The target is a GrpB family protein from Cyanophyceae.

Target sequence: MKDEEDGVWIVEYDPGWAEKFERERLLLQVLQADISQIEHIGSTSVPGLAAKPIVDILMGLQQLIPTDDQIRSLEQLNYVYEGQVLNIPEHYFLRKGMPRLFHLHIAQPGSAFWQRQILFRDFLRAHPDQAQEYVCLKRSLATQFRHDRKTYAARKTPLIEVMLSQARAWQRQVQE

Starting minibinder: MSEEEIFADKFVDSIVEDFQKGKDIEEEIEAVGNMSPMITFFLVERSFELIKETKNKKIKKFLEKLLDIFQYFLEIQNPF

Here is the predicted structure of the unmutated complex.
């Protein structure tokens, strides 16, 4: 099962995911003097949540656009730079590992993408019953689209958008 | 059909039409980066429909490339 590159496998929550994030965060901070913020995001950032075992990292730079030197430093950590996401000036993507171990998102703190990731993470952390309903959907989609990772990812979108609407209402209550 | 779904259908249809006329479509592809995830999901759905319907191999290959772009964007936007 080691070479399941495009296979979608949902595994039980692993506390080691938080440890992998912390170790990677420290490596990134040693190599990158200009990190403004760094966050654990995605399903592996939610304790108790079953997920694909890929640790997603959200990183902001003090300079809005990563420099060639910053990209080369990340490549020295075995990241593969996949470039700017659809020419969005604020979003760059890298991956690390075969099979994939880390996804690194370089984005601007406060951007729409950034705020969505933090909000959804915090919402799922605070609402375990809704997080488990989401896991049930992911398991069903993973069974249906075992070898079609991109369709799996796309089919999650309507539920995520519904849950984000709920998360925005929740956020307003918490901030009051 | 929602307004977002109608918009997405027209958008994909227009890109395919422009491709058939030999027009440059880069600006249309790049505009997807400013669209909501729900609109992009409807772009994916429309692309699947057209792939199933088309008998033209050149158009089908083009639609498969569009589908890959739209699905990649959704994958990157939703790490959960």
């Amino acid at each position: 099962m080691k070479d399941e590159e495009d296979g979608v496998w949902i595994v039980e929550y692993d506390p080691g995911w938080a440890e992998k994030f912390e170790r990677e965060r420290l490596l990134l901070q040693v190599l990158q003097a200009d990190i403004s913020q760094i966050e654990h995001i995605g399903s592996t950032s939610v304790p108790g949540l079953a997920a694909k075992p890929i640790v997603d990292i959200l990183m902001g730079l003090q300079q809005l656009i990563p420099t060639d030197d910053q990209i080369r430093s990340l490549e020295q950590l075995n990241y593969v730079y996949e470039g700017q996401v659809l020419n969005i000036p604020e979003h760059y993507f890298l991956r690390k590992g075969m099979p994939r171990l880390f996804h690194l998102h370089i984005a601007q703190p406060g951007s729409a993408f950034w705020q969505r990731q933090i909000l959804f993470r915090d919402f799922l952390r605070a609402h375990p019953d809704q997080a488990q309903e989401y896991v049930c959907l992911k398991r069903s989609l993973a069974t249906q689209f075992r070898h079609d990772r991109k369709t799996y990812a796309a089919r999650k979108t309507p539920l995520i958008e519904v849950m984000l609407s709920q998360a925005r209402a929740w956020q307003r209550q918490v901030q009051e | 059909m929602s307004e977002e779904e109608i918009f997405a259908d027209k958008f994909v249809d227009s890109i395919v039409e422009d491709f058939q006329k030999g027009k440059d479509i880069e600006e249309e592809i790049e505009a997807v980066g400013n669209m909501s995830p729900m609109i992009t999901f409807f772009l994916v759905e429309r692309s699947f429909e057209l792939i199933k319907e088309t008998k033209n191999k050149k158009i089908k290959k083009f639609l498969e490339k569009l589908l890959d772009i739209f699905q990649y964007f959704l994958e990157i936007q939703n790490p959960f």

Every structure and every effect on binding described here was predicted by computation, and none was measured.

## Step 1: Met38 and Phe80

We began with two swaps in the binder, Met38Arg and Phe80Met. Met38, in helix 3, lay against target Pro158 and Glu161, while the terminal Phe80 nestled among target Gly42, Phe120, Arg121 and Leu124. The pair was predicted to destabilize the complex. Arg38 lost Pro158, and Met80 shifted toward target Tyr134 and Ile160, keeping only Phe120 of its old packing partners. Either loss could have contributed.

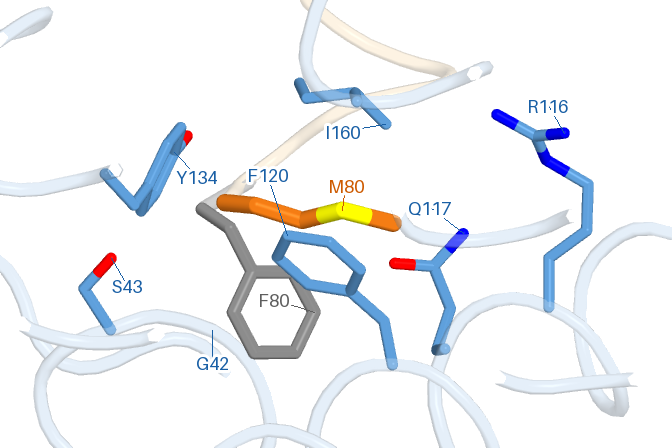
Phe80Met near target Gly42, Phe120, Tyr134 and Ile160, with the old side chain gray, the new one orange and target residues blue. In every panel, a dashed line is a polar contact in that particular model; a bond that most other predictions lack is treated as absent in the text.

## Step 2: Glu75, Ile76 and Pro79

Next came Glu75Asp, Ile76Thr and Pro79Tyr. In helix 4, Glu75 formed a salt bridge with target Arg149, and Ile76 touched target Val85 and Phe93. Pro79, in the tail, met target Gly42, Asp56 and Gln117. The modelled interface deteriorated sharply. Asp75 lost the bridge, probably through shorter reach, polar Thr76 lost Phe93, and bulky Tyr79 moved over to target His91, His105 and Phe113.

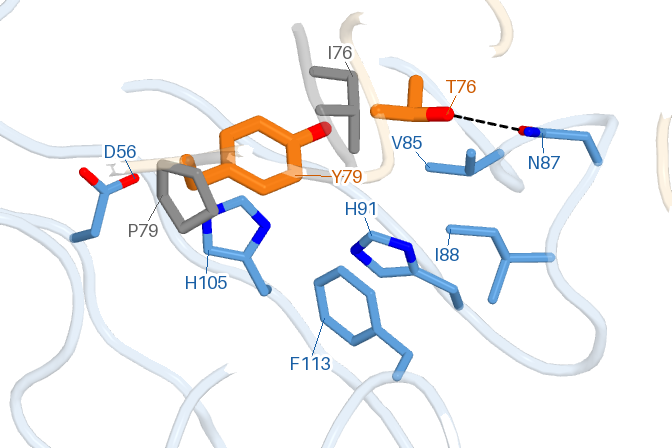
Pro79Tyr and Ile76Thr with target Asp56, Val85, His91, His105 and Phe113.

## Step 3: Ile25 and Tyr72

This step combined Ile25Thr and Tyr72Glu. Ile25, in helix 2, had no lasting target contact, and Tyr72, in helix 4, hydrogen-bonded to target Glu82. The modelled interface improved, and this became the working design. Thr25 stayed clear of the target. Glu72 formed a salt bridge with target Lys150, which may have outweighed sitting near the like-charged Glu82.

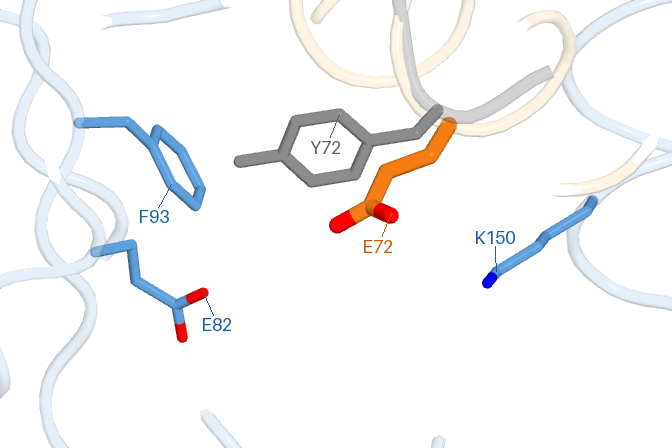
Tyr72Glu with target Glu82, Phe93 and Lys150.

## Step 4: Glu27, Phe41 and Gln77

The swaps here were Glu27Asp, Phe41Lys and Gln77Lys. Glu27 lay outside the interface. Phe41, in helix 3, covered target Ala154, Arg155, Thr157 and Pro158. Gln77, ending helix 4, touched target Phe113 and made a backbone hydrogen bond with target Gln117. Together they were predicted to destabilize the complex greatly. Asp27 remained uninvolved, Lys41 lost Arg155, and Lys77 lost the hydrogen bond. Both lysines put positive charge near target arginines, a possible cost.

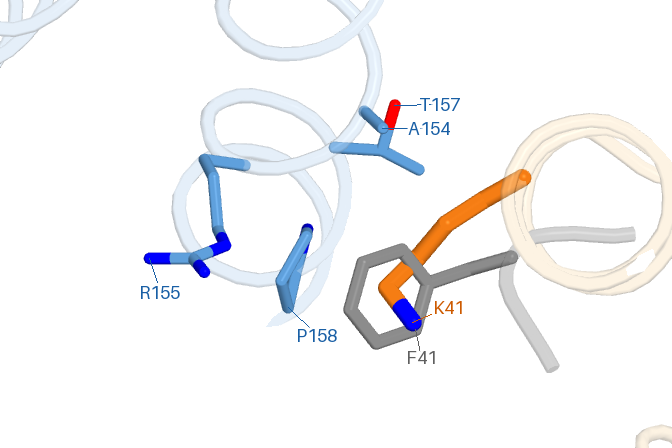
Phe41Lys with target Ala154, Arg155, Thr157 and Pro158.

## Step 5: Met38 and Phe80

We then tried Met38Val and Phe80Gln, replacing the methionine on target Pro158 and Glu161 and the ring beside target Phe120 and Leu124. In the model, the interface deteriorated. Val38 no longer reached Pro158. Gln80 hydrogen-bonded to target Gln117 but left Gly42, Arg121 and Leu124, so the new polar contact apparently did not repay the packing lost across the two sites.

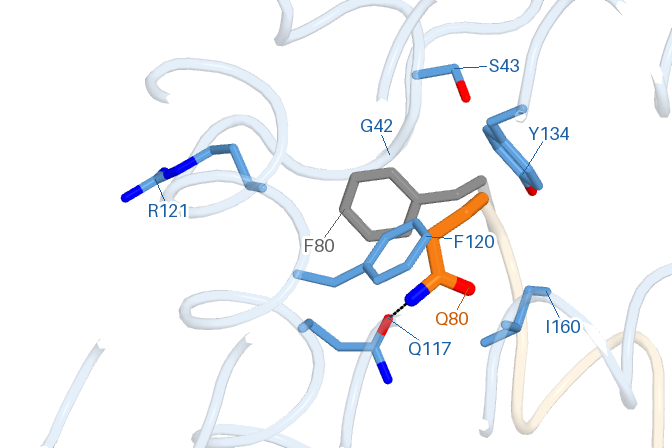
Phe80Gln with target Gly42, Gln117, Phe120, Arg121 and Tyr134.

## Step 6: Phe48 and Gln77

Phe48Leu was paired with Gln77Lys. Phe48, in helix 3, only grazed target Thr151, whereas Gln77 engaged target Phe113 and Gln117. A large destabilization of the complex was predicted. Leu48 made no lasting contact, and Lys77 again lost the backbone hydrogen bond and merely brushed its neighbours. With so little to lose at position 48, the lysine was the likelier cause.

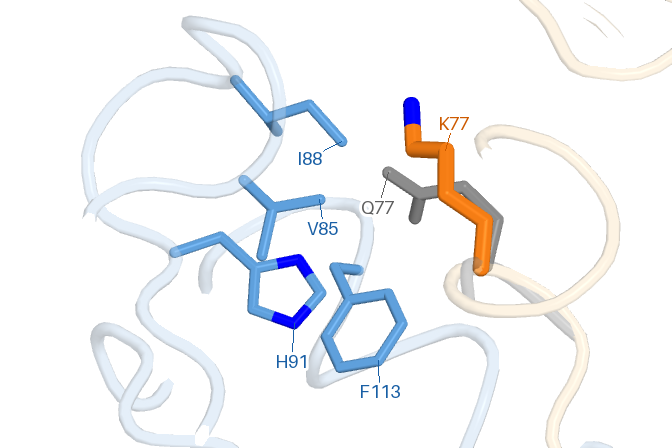
Gln77Lys with target Val85, Ile88, His91 and Phe113.

## Step 7: Phe41 and Gln77

Phe41Lys and Gln77Lys now came without a third swap, replacing the ring over target Ala154 to Pro158 and the glutamine beside target Phe113. The modelled interface deteriorated steeply, with both lysines placed as in step 4. Glu27Asp was therefore unnecessary for that result. Steps 4, 6 and 7 shared Lys77, which perhaps sat poorly beside the positive target Arg116.

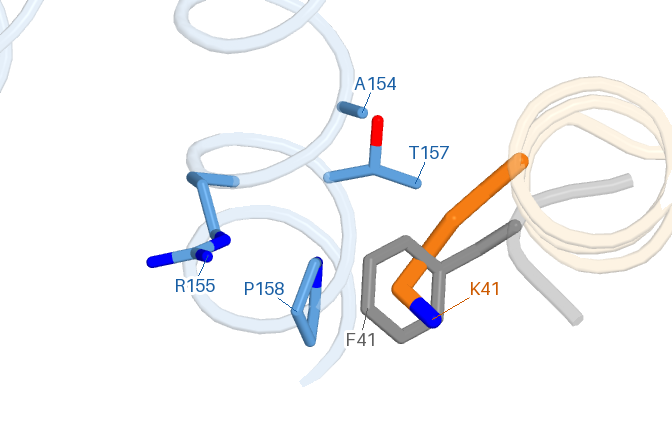
Phe41Lys beside target Ala154, Arg155, Thr157 and Pro158.

## Step 8: Leu74 and Ile76

Leu74Val and Ile76Val each trimmed a helix 4 side chain. Leu74 rested on target Ala154, and Ile76 on target Val85 and Phe93. These swaps were predicted to destabilize the complex. Both valines kept the same partners, so the contacts did not explain the result. Looser packing, or valine's modest preference for helices, might have mattered.

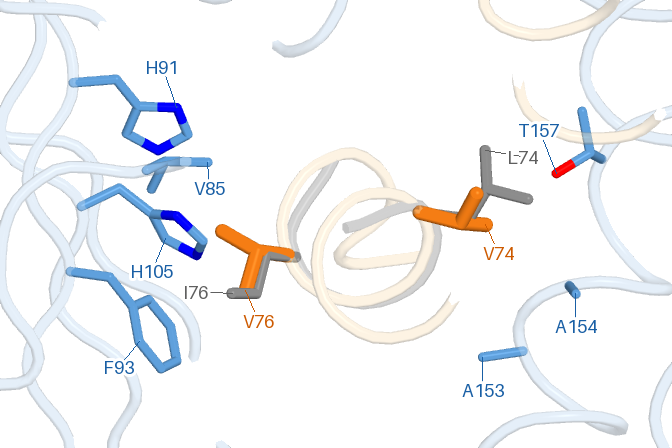
Ile76Val and Leu74Val with target Val85, Phe93, Ala153 and Ala154.

## Step 9: Leu74, Pro79 and Phe80

This step brought Leu74Phe, Pro79Met and Phe80Asn. Leu74 touched target Ala154, while Pro79 and Phe80 tucked the tail against target Gly42, Gln117 and Phe120. The modelled interface deteriorated severely. The binder could not be placed reliably, leaving no new contacts to interpret. Losing a rigid proline and a hydrophobic ring together may have unseated the tail.

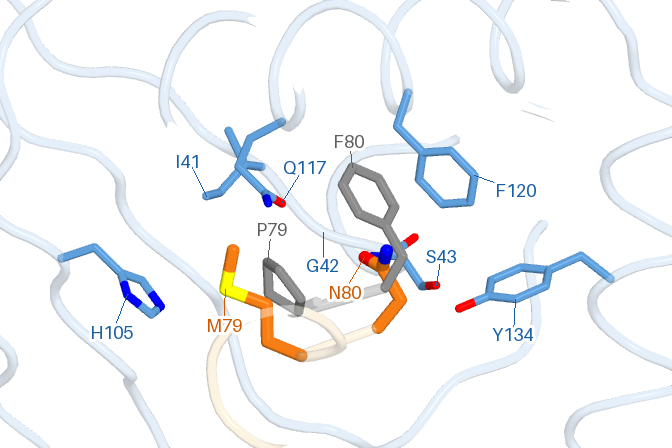
Phe80Asn and Pro79Met with target Gly42, Ser43, Gln117 and Phe120.

## Step 10: Glu28, Phe41 and Gln71

Next were Glu28Leu, Phe41Lys and Gln71Thr. Glu28, in helix 2, had no regular partner on the target. Phe41 covered target Ala154 to Pro158, and Gln71, in helix 4, touched target Lys150 and hydrogen-bonded to target Thr151. The trio was predicted to stabilize the complex and joined the working design.

Leu28 stayed off the target, Thr71 packed against target Arg149 and Lys150, and Lys41 kept Ala154, Thr157 and Pro158, presumably through its long hydrocarbon stem. No single swap could be credited, but Lys41 was evidently acceptable here, which further implicated Lys77 earlier.

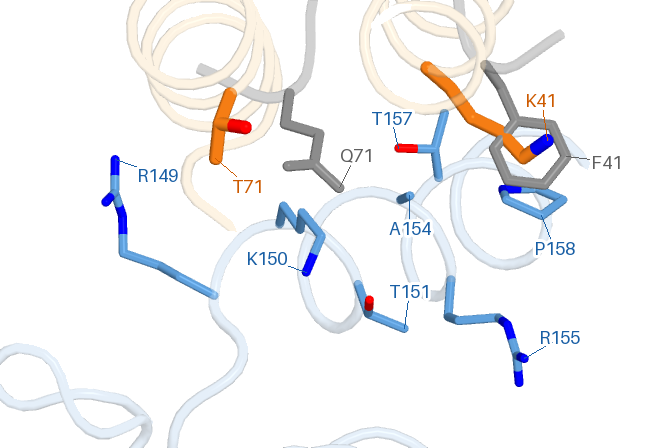
Phe41Lys and Gln71Thr with target Arg149, Lys150, Thr151, Ala154 and Pro158.

## Step 11: Phe48, Leu67 and Gln77

We moved on to Phe48His, Leu67Ile and Gln77Asn. Phe48 and helix 4's Leu67 both now leaned on target Lys150, and Gln77 kept its backbone hydrogen bond with target Gln117. The modelled interface deteriorated markedly. His48 lost Lys150, but Ile67 retained it and Asn77 retained the bond. The binder's neighbouring Asn78 lost a hydrogen bond to target Thr157. These modest changes did not account well for so large an effect.

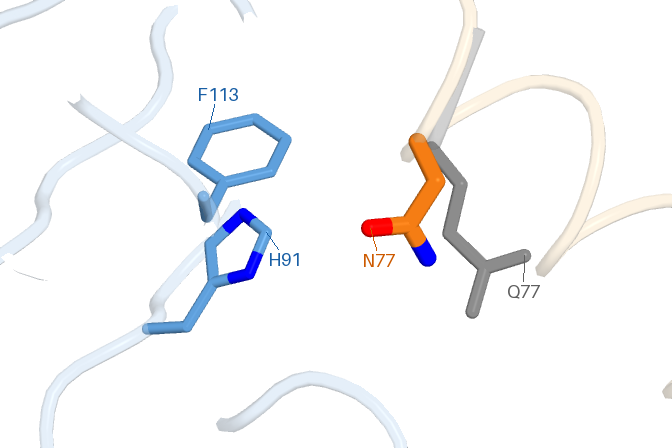
Gln77Asn with target His91 and Phe113.

## Step 12: Glu72, Gln77 and Phe80

Here the swaps were Glu72Asp, Gln77Met and Phe80Val. Glu72 by now bridged to target Arg95, Gln77 bonded to target Gln117, and Phe80 sat among target Gly42, Phe120, Arg121 and Leu124. The modelled interface was essentially unchanged, and the working design stayed as it was. Asp72 paired with target Arg149, Met77 kept the backbone bond and touched target Phe113, and Val80 packed on target Gly42, Phe120, Tyr134 and Ile160. Each seemed to find a workable substitute, though gains could have masked losses.

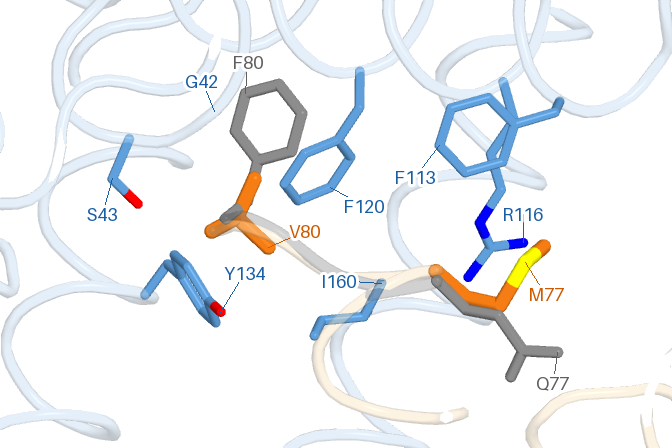
Phe80Val and Gln77Met with target Gly42, Phe113, Arg116, Phe120 and Ile160.

## Step 13: Lys41, Glu72 and Phe80

Lys41Arg and Glu72Pro accompanied Phe80Val. Lys41 lay on target Ala154, Thr157 and Pro158, Glu72 paired with target Arg95, and Phe80 packed around target Phe120. The combination was predicted to destabilize the complex strongly. Arg41 kept the same partners and Val80 sat as in step 12. That left Pro72 as the main suspect, since it lost the salt bridge and proline tends to break a helix.

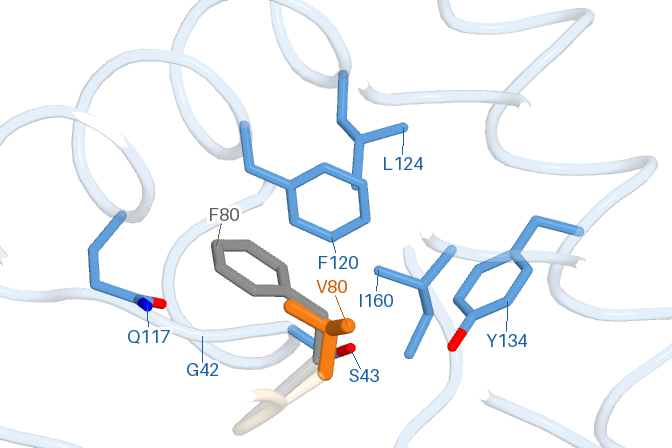
Phe80Val with target Gly42, Phe120, Leu124, Tyr134 and Ile160.

## Step 14: Glu72, Glu75 and Ile76

Glu72Lys, Glu75Tyr and Ile76Lys all fell in helix 4. The glutamates formed salt bridges with target Arg95 and Arg149, respectively, and Ile76 touched target Phe93. The modelled interface deteriorated drastically, and no trustworthy arrangement of the two proteins emerged. Plausibly, removing acids opposite arginines and putting charge on a hydrophobic patch undermined this face of the helix.

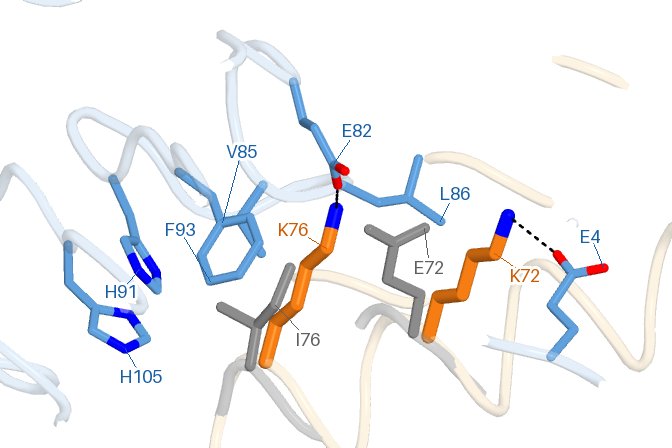
Ile76Lys and Glu72Lys with target Glu82, Val85, Leu86 and Phe93.

## Step 15: Asn34, Phe48 and Leu67

We next tried Asn34Lys, Phe48Leu and Leu67Ala. Asn34, in helix 2, skimmed target Glu90, while Phe48 and Leu67 flanked target Lys150. The modelled interface improved, and all three entered the working design. Lys34 made no lasting contact, and the smaller Leu48 and Ala67 both still reached Lys150. Binder Glu30 and Val32 regained target Asn87 and Leu86. Less bulk may have let the helices settle, although those contacts had also returned in poorer designs.

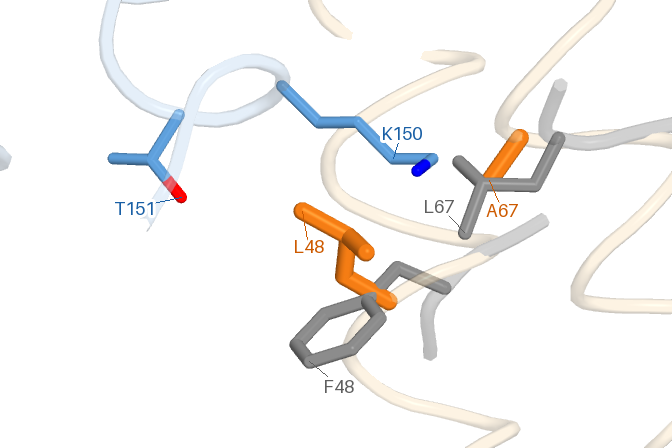
Phe48Leu and Leu67Ala with target Lys150 and Thr151.

## Step 16: Glu45 and Glu75

Glu45Gln and Glu75Gly each removed an acid. Glu45, in helix 3, touched target Ala154, and Glu75 both packed against target Arg149 and paired with its charge. The prediction was a much less stable complex. Neither new residue held on to the target. The missing salt bridge was a likely cost, and glycine's flexibility may also have loosened helix 4.

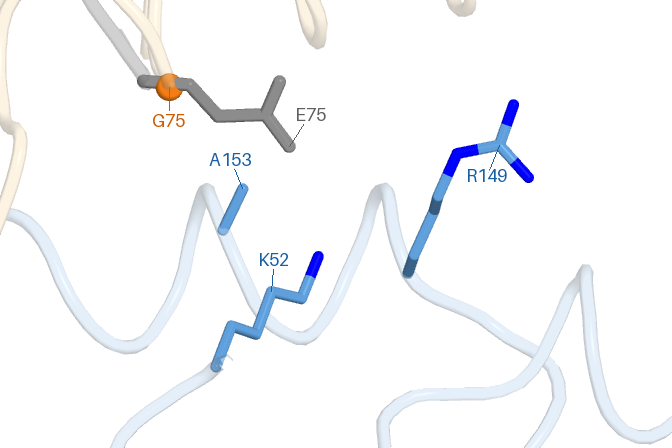
Glu75Gly with target Lys52, Arg149 and Ala153.

## Step 17: Pro37, Ile76 and Phe80

This step joined Pro37Trp, Ile76Leu and Phe80Gln. Pro37, in helix 3, touched target Glu161, Ile76 met target Val85 and Phe93, and Phe80 lay among target Gly42, Phe120, Arg121 and Leu124. The swaps were predicted to destabilize the complex. Trp37 added target Arg116 and Leu164, and Leu76 added target His105. Gln80, however, lost Arg121 and Leu124, and binder Pro79 lost a backbone hydrogen bond with target Ser43. Wider contact elsewhere apparently could not offset a looser tail.

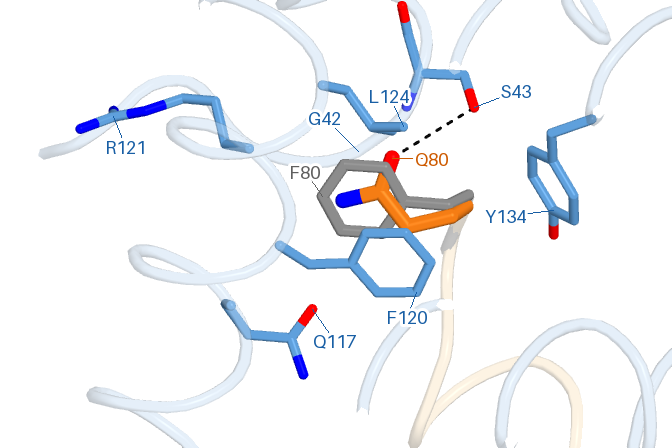
Phe80Gln with target Gly42, Ser43, Phe120, Arg121 and Leu124.

## What this target wants

The best design came from step 15 and carried Ile25Thr, Glu28Leu, Asn34Lys, Phe41Lys, Phe48Leu, Leu67Ala, Gln71Thr and Tyr72Glu. Its complex was modelled with confidence and predicted to be far more stable than the starting one.

Final minibinder: MSEEEIFADKFVDSIVEDFQKGKDTEELIEAVGKMSPMITKFLVERSLELIKETKNKKIKKFLEKLADIFTEFLEIQNPF

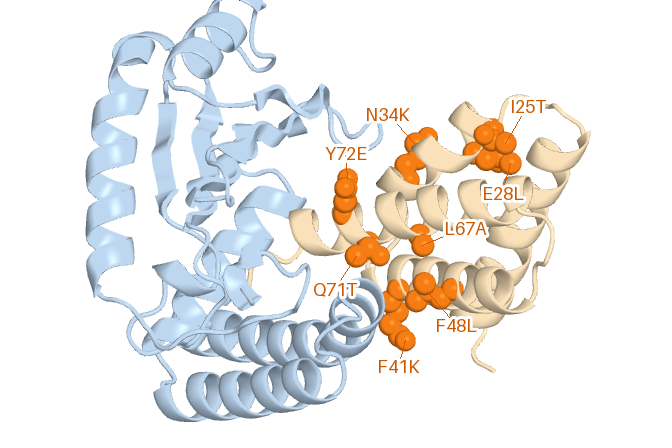
The final complex, with the target pale blue, the binder pale orange and side chains that differ from the start shown as orange spheres.

Because swaps always came in groups, preferences at single positions remained inferences. The predictions favored an interface carried by helix 4 and the tail, supported by helix 3. They favored acids at binder positions 72 and 75 which, with the untested Asp68, complemented target Arg95, Arg149 and Lys150. Nonpolar Phe73 and Ile76 covered the target patch of Val85, Leu86, Ile88 and Phe93. Position 77 accepted glutamine or methionine, both uncharged and long. In the tail, the predictions favored Pro79 followed by a hydrophobic residue against target Phe120, with phenylalanine best supported and valine tolerated in one combination.

Along helix 3, the favored design kept Met38 and a long side chain at 41 against target Pro158, while the modestly sized Leu48, Ala67 and Thr71 sufficed around target Lys150. The predictions argued against lysine at 77, proline or glycine within helix 4, losing the glutamate at 75, and polar residues at 76 or 80.